A methionine sits on a helix of the target with hydrophobic side chains and a histidine for neighbors, and a binder that covers it must also satisfy the charged and polar residues close by. The target is the ATP-cone domain-containing protein from an Oscillospiraceae bacterium, and the binder is a 93-residue minibinder. Every structure and every outcome below is computed by a prediction model; none has been tested at the bench.

Target sequence: MRIIKRSGQNEKFSLNKLRLSVTYASDRSGKPLNKGDLDVVVSEIMQIIGNRDSIKSVHIKMITAGVLYVLGFREISKQYSDFKV

Starting binder: SEEEEEEEEEILYEIILKFLQHFSYDELQALYNLLKNMNLNSKAFRKLLKIIRKLIKEEGKEELEKEKKEPEFKEDDDWIIEAFAKFIKRALQ

Predicted starting complex, target first:
Amino acid sequence: MRIIKRSGQNEKFSLNKLRLSVTYASDRSGKPLNKGDLDVVVSEIMQIIGNRDSIKSVHIKMITAGVLYVLGFREISKQYSDFKV
Amino acid sequence: SEEEEEEEEEILYEIILKFLQHFSYDELQALYNLLKNMNLNSKAFRKLLKIIRKLIKEEGKEELEKEKKEPEFKEDDDWIIEAFAKFIKRALQ
């Protein structure tokens, strides 16, 4: 799967990069995710993305912030949005 | 508990606004219509609709935004805008 950036540039999707971005926001939040919660968050994001061939960078970020918020990790969602968006 | 609800709504609005700043005029219109048609009748929902309408007016005044709008397939816009609207609905319920 390819990520289409705002510049129009194209890069390969990295599950590790997604996990690191969520971990960064989590560490800033004061109530960091444990490994199990991180796995659940990432799993929910991937279920929404599905098997698409490409996705815009801003859309991955919207899905990530949305999943974090609705699963109850509201401060992490805010930190993620402040940093990534 | 009332104070906690107001803080949660403020966090939600901040997050929503950050993403809306990246929406094109057409995407804002699509989101507005989807949310309006959900017929949610909360104070928070009506406030959100007012915010989106204000952004639509600002985008219309800045015609440069139409020229900078990225060409996008309607299918891509439909699925992600619907997903975002569903997240908003869950967050406000």

The methionine is Met62. In the starting design, Phe19 and Phe23 from the binder's first helix and the loop after it, and Ile80 and Phe84 from its last helix, all pack against it. Target residues Ile48, Ile63, Gly66 and Val70 extend the hydrophobic surface. Beyond Tyr69 lies a charged edge: Arg74, Lys78 and Asp82. The starting design is the first running best.

The first mutant is I11Y + F23Y. On the binder, Ile11 packs on target Lys78, and Phe23 packs on Met62. The double mutant is computed to be highly unfavorable, and the running best stands. Neither tyrosine is placed reliably, so new contacts cannot be read. Both mutations add a polar hydroxyl to a hydrophobic side chain, a possible cost that the pair leaves unassigned.

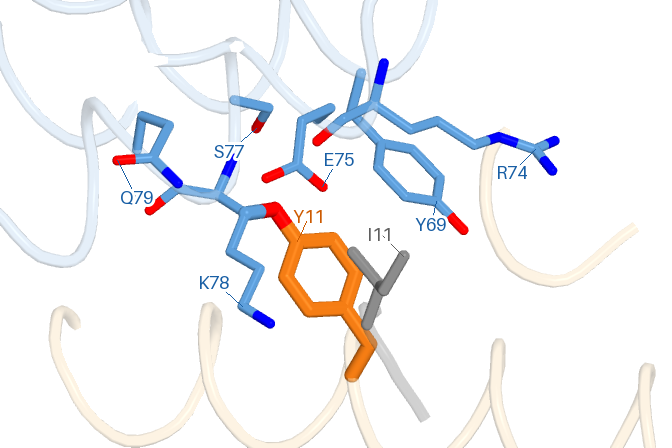
I11Y on the binder, with the old side chain gray, the new one orange, and target residues including Tyr69, Arg74 and Lys78 blue. The close-ups each come from a single predicted structure, whose polar contacts are dashed; a bond that most other predictions lack is treated as absent in the text.

Next comes E14R + E70D. Glu14, on the first helix, forms a salt bridge with target Lys78; Glu70, in a loop, has no steady target contact. This mutant is computed to be neutral, level with the running best, which is kept. Arg14 now sits near the like charge of Lys78 but pairs with Asp82. One favorable charge pairing probably makes up for the other.

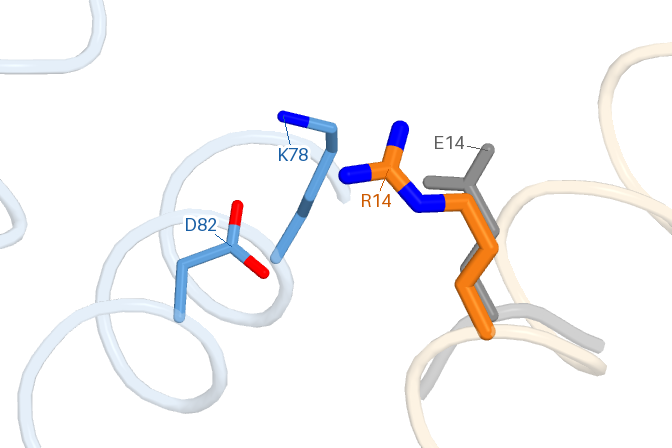
E14R on the binder, beside target residues Lys78 and Asp82.

The mutant F19N + D77N changes the middle of the first helix and the start of the last. Phe19 packs on target Lys61, Met62, Ala65 and Val85, while Asp77 has no steady contact. The mutant is expected to be a stronger binder and becomes the running best. Asn19 keeps Met62 and gains a hydrogen bond to Ser81; Asn77 only grazes His59. A small polar side chain plausibly suits Ser81, although the two mutations are not separated.

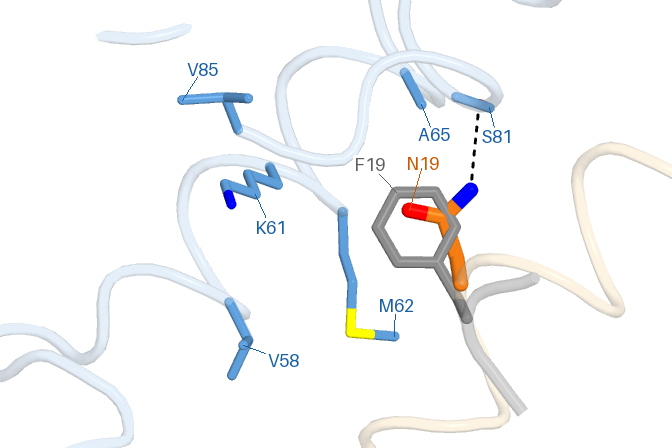
F19N on the binder, near target residues Met62, Ala65, Ser81 and Val85.

Three first-helix mutations follow: E8D + I15V + L17K. Glu8 forms a salt bridge with target Arg74, Ile15 packs on Tyr69, Ser77 and Lys78, and Leu17 touches nothing steadily. The triple mutant ranks higher and replaces the running best. Asp8 keeps the salt bridge and adds a backbone hydrogen bond to Tyr69. Val15 gives up Tyr69, while the unchanged Ile11 now reaches both Tyr69 and Arg74. Lys17 remains without a steady contact. The shorter Val15 may leave Ile11 more room, but no single mutation can claim the gain.

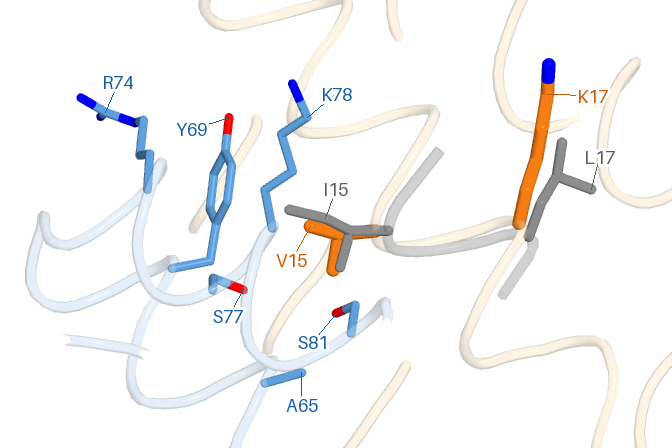
I15V and L17K on the binder, with target residues Tyr69, Arg74, Ser77 and Lys78.

In E75L + A91R, loop residue Glu75 starts with a salt bridge to target Lys56, and Ala91, near the end of the last helix, packs on Tyr69. The mutant is far inferior by the score, so the running best is unchanged. Leu75 makes no steady contact, and Arg91 packs on Val70 and Leu71 instead. Asp8 also loses its backbone hydrogen bond to Tyr69. Losing the charge pairing with Lys56 is a likely cost, though the bulkier Arg91 may add its own.

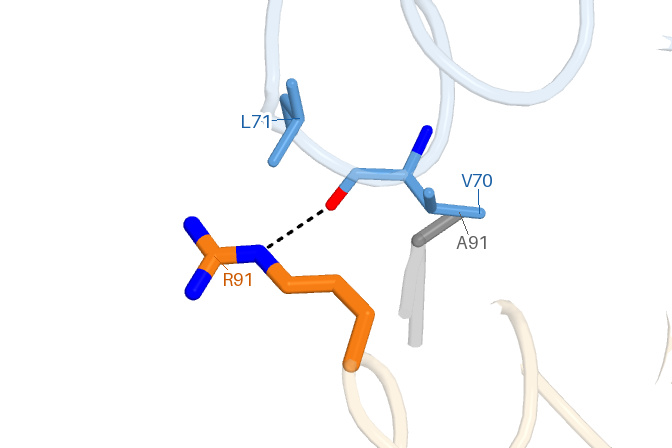
A91R on the binder, with the old binder laid onto the new pose and target residues Val70 and Leu71 shown.

N19Y + R90L returns to position 19, where Asn19 packs on Met62 and hydrogen-bonds to Ser81. Arg90, on the last helix, packs on Val70. The mutant is expected to reduce affinity sharply and is not carried forward. Tyr19 gains contacts with Lys61, Ala65 and Val85 and keeps the Ser81 hydrogen bond; Leu90 still packs on Val70. Yet the whole pose shifts, and His22 loses its hydrogen bond to Arg6. The larger tyrosine may cause that shift, so more contacts at one position need not mean a better interface.

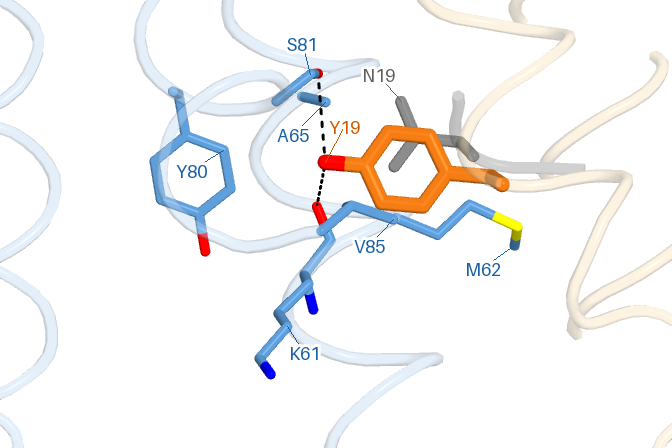
N19Y on the binder, around target residues Lys61, Met62, Ser81 and Val85.

V15E + E75T alters Val15, which packs on target Ser77 and Lys78, and Glu75, which pairs with Lys56. It ranks far lower, and the running best remains. The model cannot settle on a placement for either new side chain. Thr75 carries no charge to pair with Lys56, a plausible loss, but the share due to Glu15 is unknown.

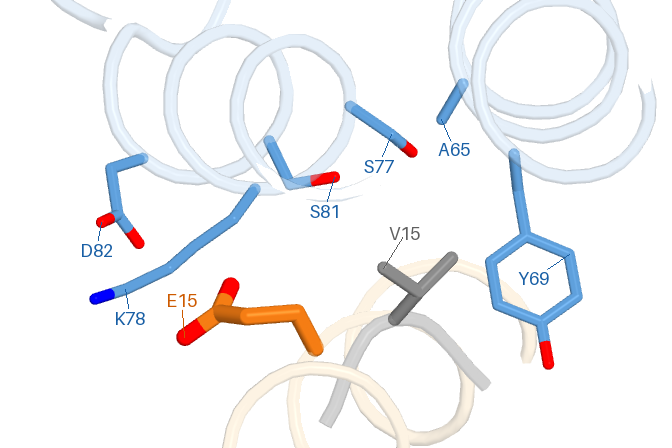
V15E on the binder, facing target residues Tyr69, Ser77, Lys78 and Asp82.

The next mutant is E14V + N19T + W79Y. Glu14 pairs with target Lys78, Asn19 packs on Met62 and hydrogen-bonds to Ser81, and Trp79 packs on Arg52, Ile55, His59 and Ile63. The combination is computed to be unfavorable, and the running best is retained. Val14 still packs on Lys78 without the salt bridge, and Thr19 keeps only Met62. Tyr79 hydrogen-bonds to Arg52 but leaves the other three residues. The smaller aromatic ring probably covers less hydrophobic surface, one of several losses here.

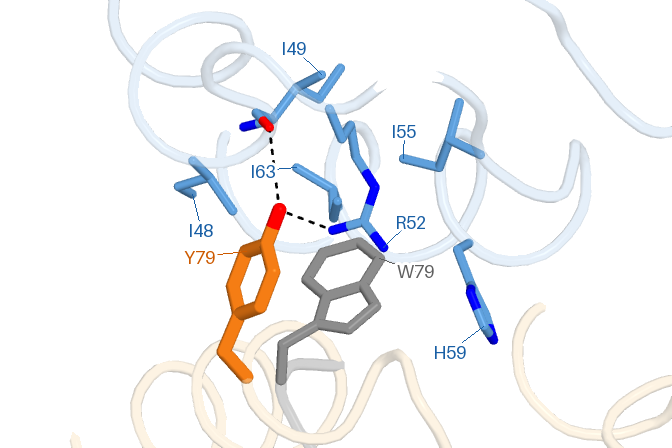
W79Y on the binder, with target residues Arg52, Ile55, His59 and Ile63.

F23Y + R90E starts from Phe23 on Met62 and Arg90 on Val70. This mutant is expected to be a much weaker binder and is set aside. Tyr23 still packs on Met62 and adds His59, while Glu90 stays on Val70. Trp79, however, loses His59, and Val15 loses Lys78. These modest changes do not account for so large a drop.

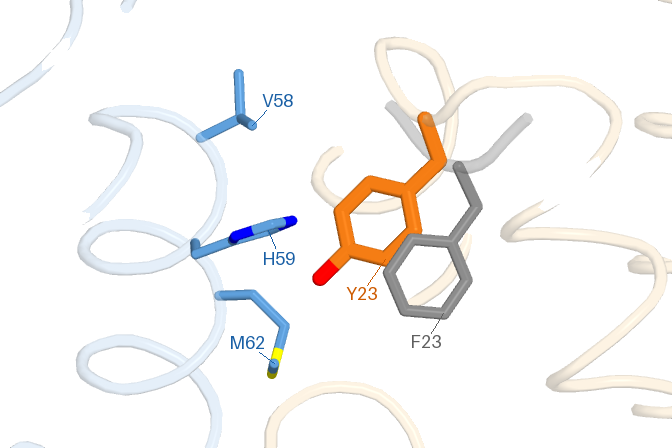
F23Y on the binder, near target residues Val58, His59 and Met62.

In K18R + F23S, Lys18 packs on target Ser81 and Phe23 on Met62. The mutant is computed to be strongly unfavorable, leaving the running best in place. Neither replacement has a dependable position. Serine is too small and polar to replace phenylalanine's hydrophobic cover over Met62, which is the likelier problem, since K18R preserves the charge.

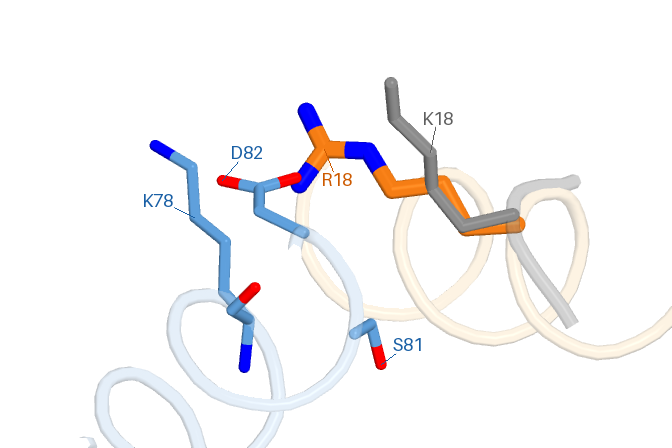
K18R on the binder, laid onto the earlier design's pose, with target residues Lys78, Ser81 and Asp82.

H22D + N39G changes His22, which hydrogen-bonds to target Arg6 and packs on Val58, and Asn39, a loop residue without steady contact. The score barely moves, and the running best is kept. Asp22 forms a salt bridge with Arg6 and stays on Val58; Gly39 touches nothing steadily. Exchanging one polar link to Arg6 for another plausibly leaves the balance unchanged.

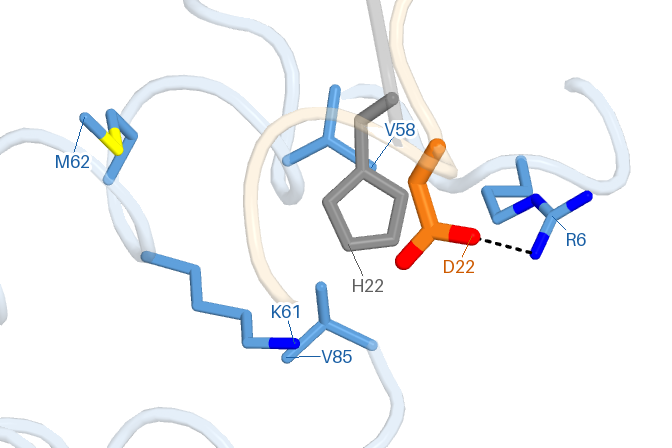
H22D on the binder, with target residues Arg6, Val58, Met62 and Val85.

L12W + E27N replaces Leu12, which packs on target Tyr69, and Glu27, which brushes His59 from the second helix. The mutant is far inferior by the score and is dropped. No confident position emerges for Trp12 or Asn27. Tryptophan is much larger than leucine and may not fit beside Tyr69.

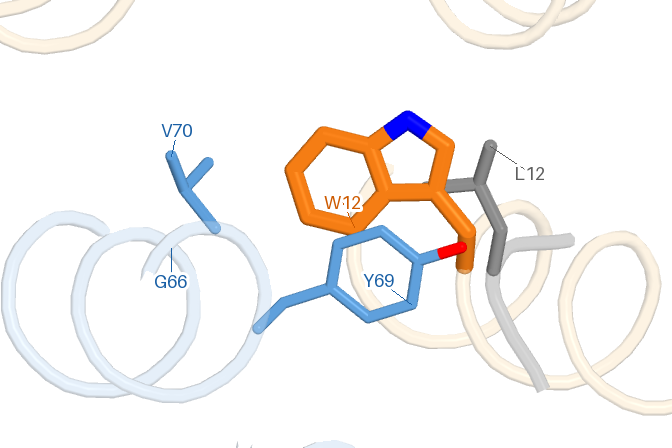
L12W on the binder, facing target residues Gly66, Tyr69 and Val70.

L20F + I80S + R90N alters three positions. Leu20 only skims Met62, Ile80 packs on target His59 and Ile63, and Arg90 packs on Val70. The triple mutant ranks far lower, and the running best holds. None of the new side chains can be placed with confidence. Exchanging hydrophobic Ile80 for small, polar serine is a probable cost, though not an isolated one.

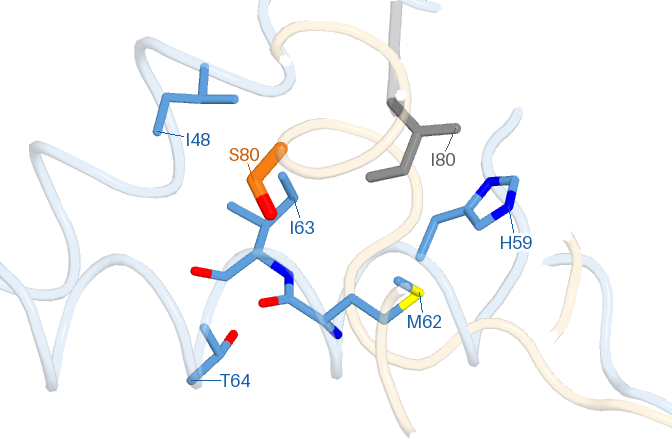
I80S on the binder, laid onto the earlier design's pose, near target residues His59, Met62 and Ile63.

I11N + F87K affects two well-packed residues. Ile11 lies against target Tyr69, Arg74 and Lys78; Phe87 lies against Ile48, Ile63, Gly66, Val67 and Val70. The mutant is expected to reduce affinity greatly and is rejected. Its new contacts are unreadable. A charged lysine is poorly suited to the hydrophobic surface that Phe87 covers.

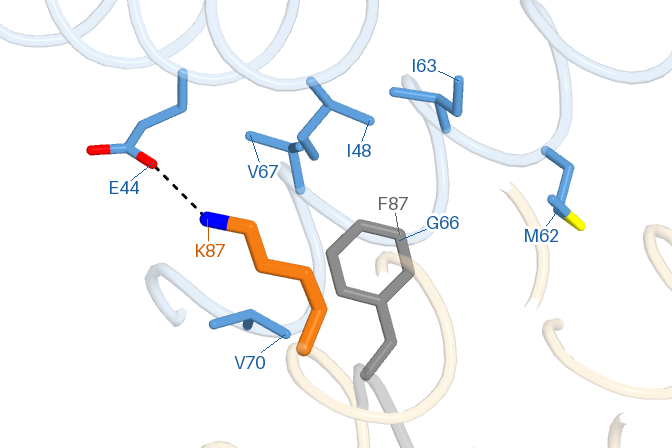
F87K on the binder, among target residues Ile48, Ile63, Gly66, Val67 and Val70.

H22W + F84W puts tryptophan at two positions. His22 hydrogen-bonds to target Arg6 and packs on Val58; Phe84 packs on Met62. The mutant is computed to be favorable and becomes the running best. Trp22 packs on Arg6, Val58, Met62 and Val85. Trp84 packs on Met62 and Gly66, and its side chain hydrogen-bonds to the backbone of Met62. Asp8 loses its salt bridge with Arg74. Broader aromatic cover around Met62 is the likely benefit, shared between the two mutations.

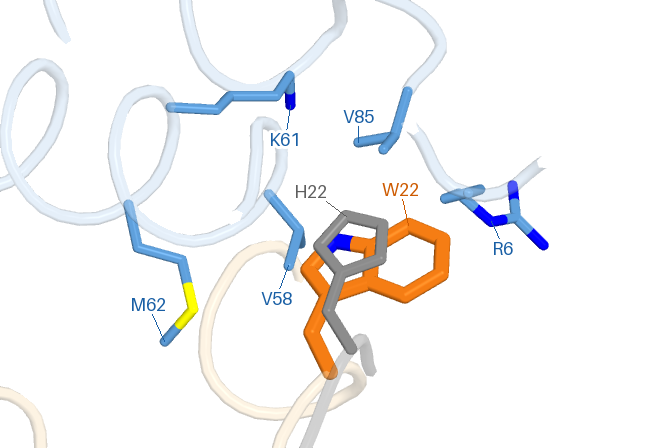
H22W on the binder, with target residues Arg6, Val58, Met62 and Val85.

Finally, Y13E + W22D + F87L acts on that design. Tyr13 has no steady contact, Trp22 packs on Arg6, Val58, Met62 and Val85, and Phe87 covers Ile48, Ile63, Gly66, Val67 and Val70. The mutant ranks lower, so the running best stands. Glu13 still touches nothing steadily, and Leu87 keeps every listed contact. Asp22 pairs with Arg6 but gives up Met62 and Val85, a plausible source of the loss.

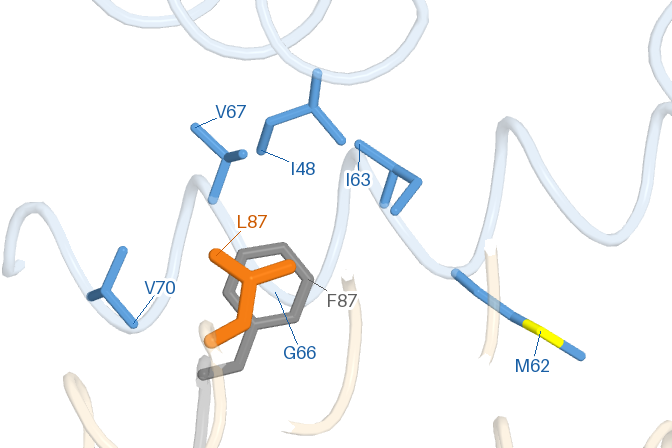
F87L on the binder, with target residues Ile48, Ile63, Gly66, Val67 and Val70.

The overall best is therefore the design carrying F19N, D77N, E8D, I15V, L17K, H22W and F84W. It is computed to be far more favorable than the starting design.

Final binder: SEEEEEEDEEILYEVIKKNLQWFSYDELQALYNLLKNMNLNSKAFRKLLKIIRKLIKEEGKEELEKEKKEPEFKEDNDWIIEAWAKFIKRALQ

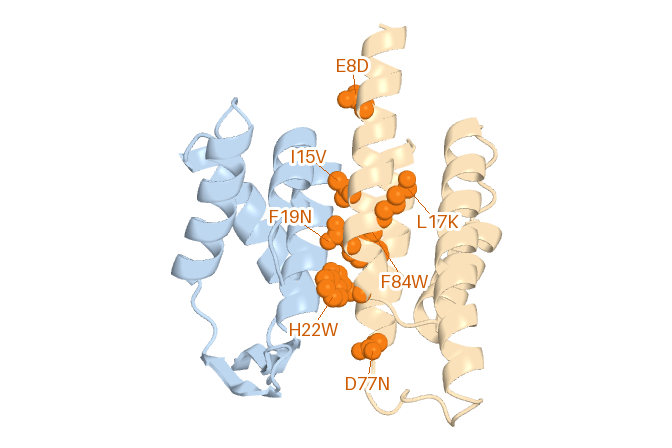
The whole final complex, with the target pale blue, the binder pale orange, and the side chains that differ from the start as orange spheres.

The predictions favor a binder that surrounds Met62 with hydrophobic and aromatic side chains. Positions 22, 23, 80 and 84 do this, with tryptophan at 22 and 84, phenylalanine at 23 and isoleucine at 80. Every mutant that changes Phe23 falls far behind, though always with a second mutation. Trp79 and Phe87 cover the neighboring hydrophobic surface; lysine at 87 looks especially risky, while the cost of leucine there is unresolved.

Position 19 favors a small polar residue that can reach Ser81: asparagine does better than phenylalanine, threonine or tyrosine in the combinations seen. At the charged edge, position 14 can be Glu, paired with Lys78, or apparently Arg, paired with Asp82. Glu75 is best kept opposite Lys56, since both mutants without it fare badly. Near Tyr69, Ile11, Leu12 and Ala91 are safest unchanged, as is Arg90 beside Val70, although none of these positions is tested alone. What to avoid is polar or charged substitution in the hydrophobic center, and added bulk where the fit is already close.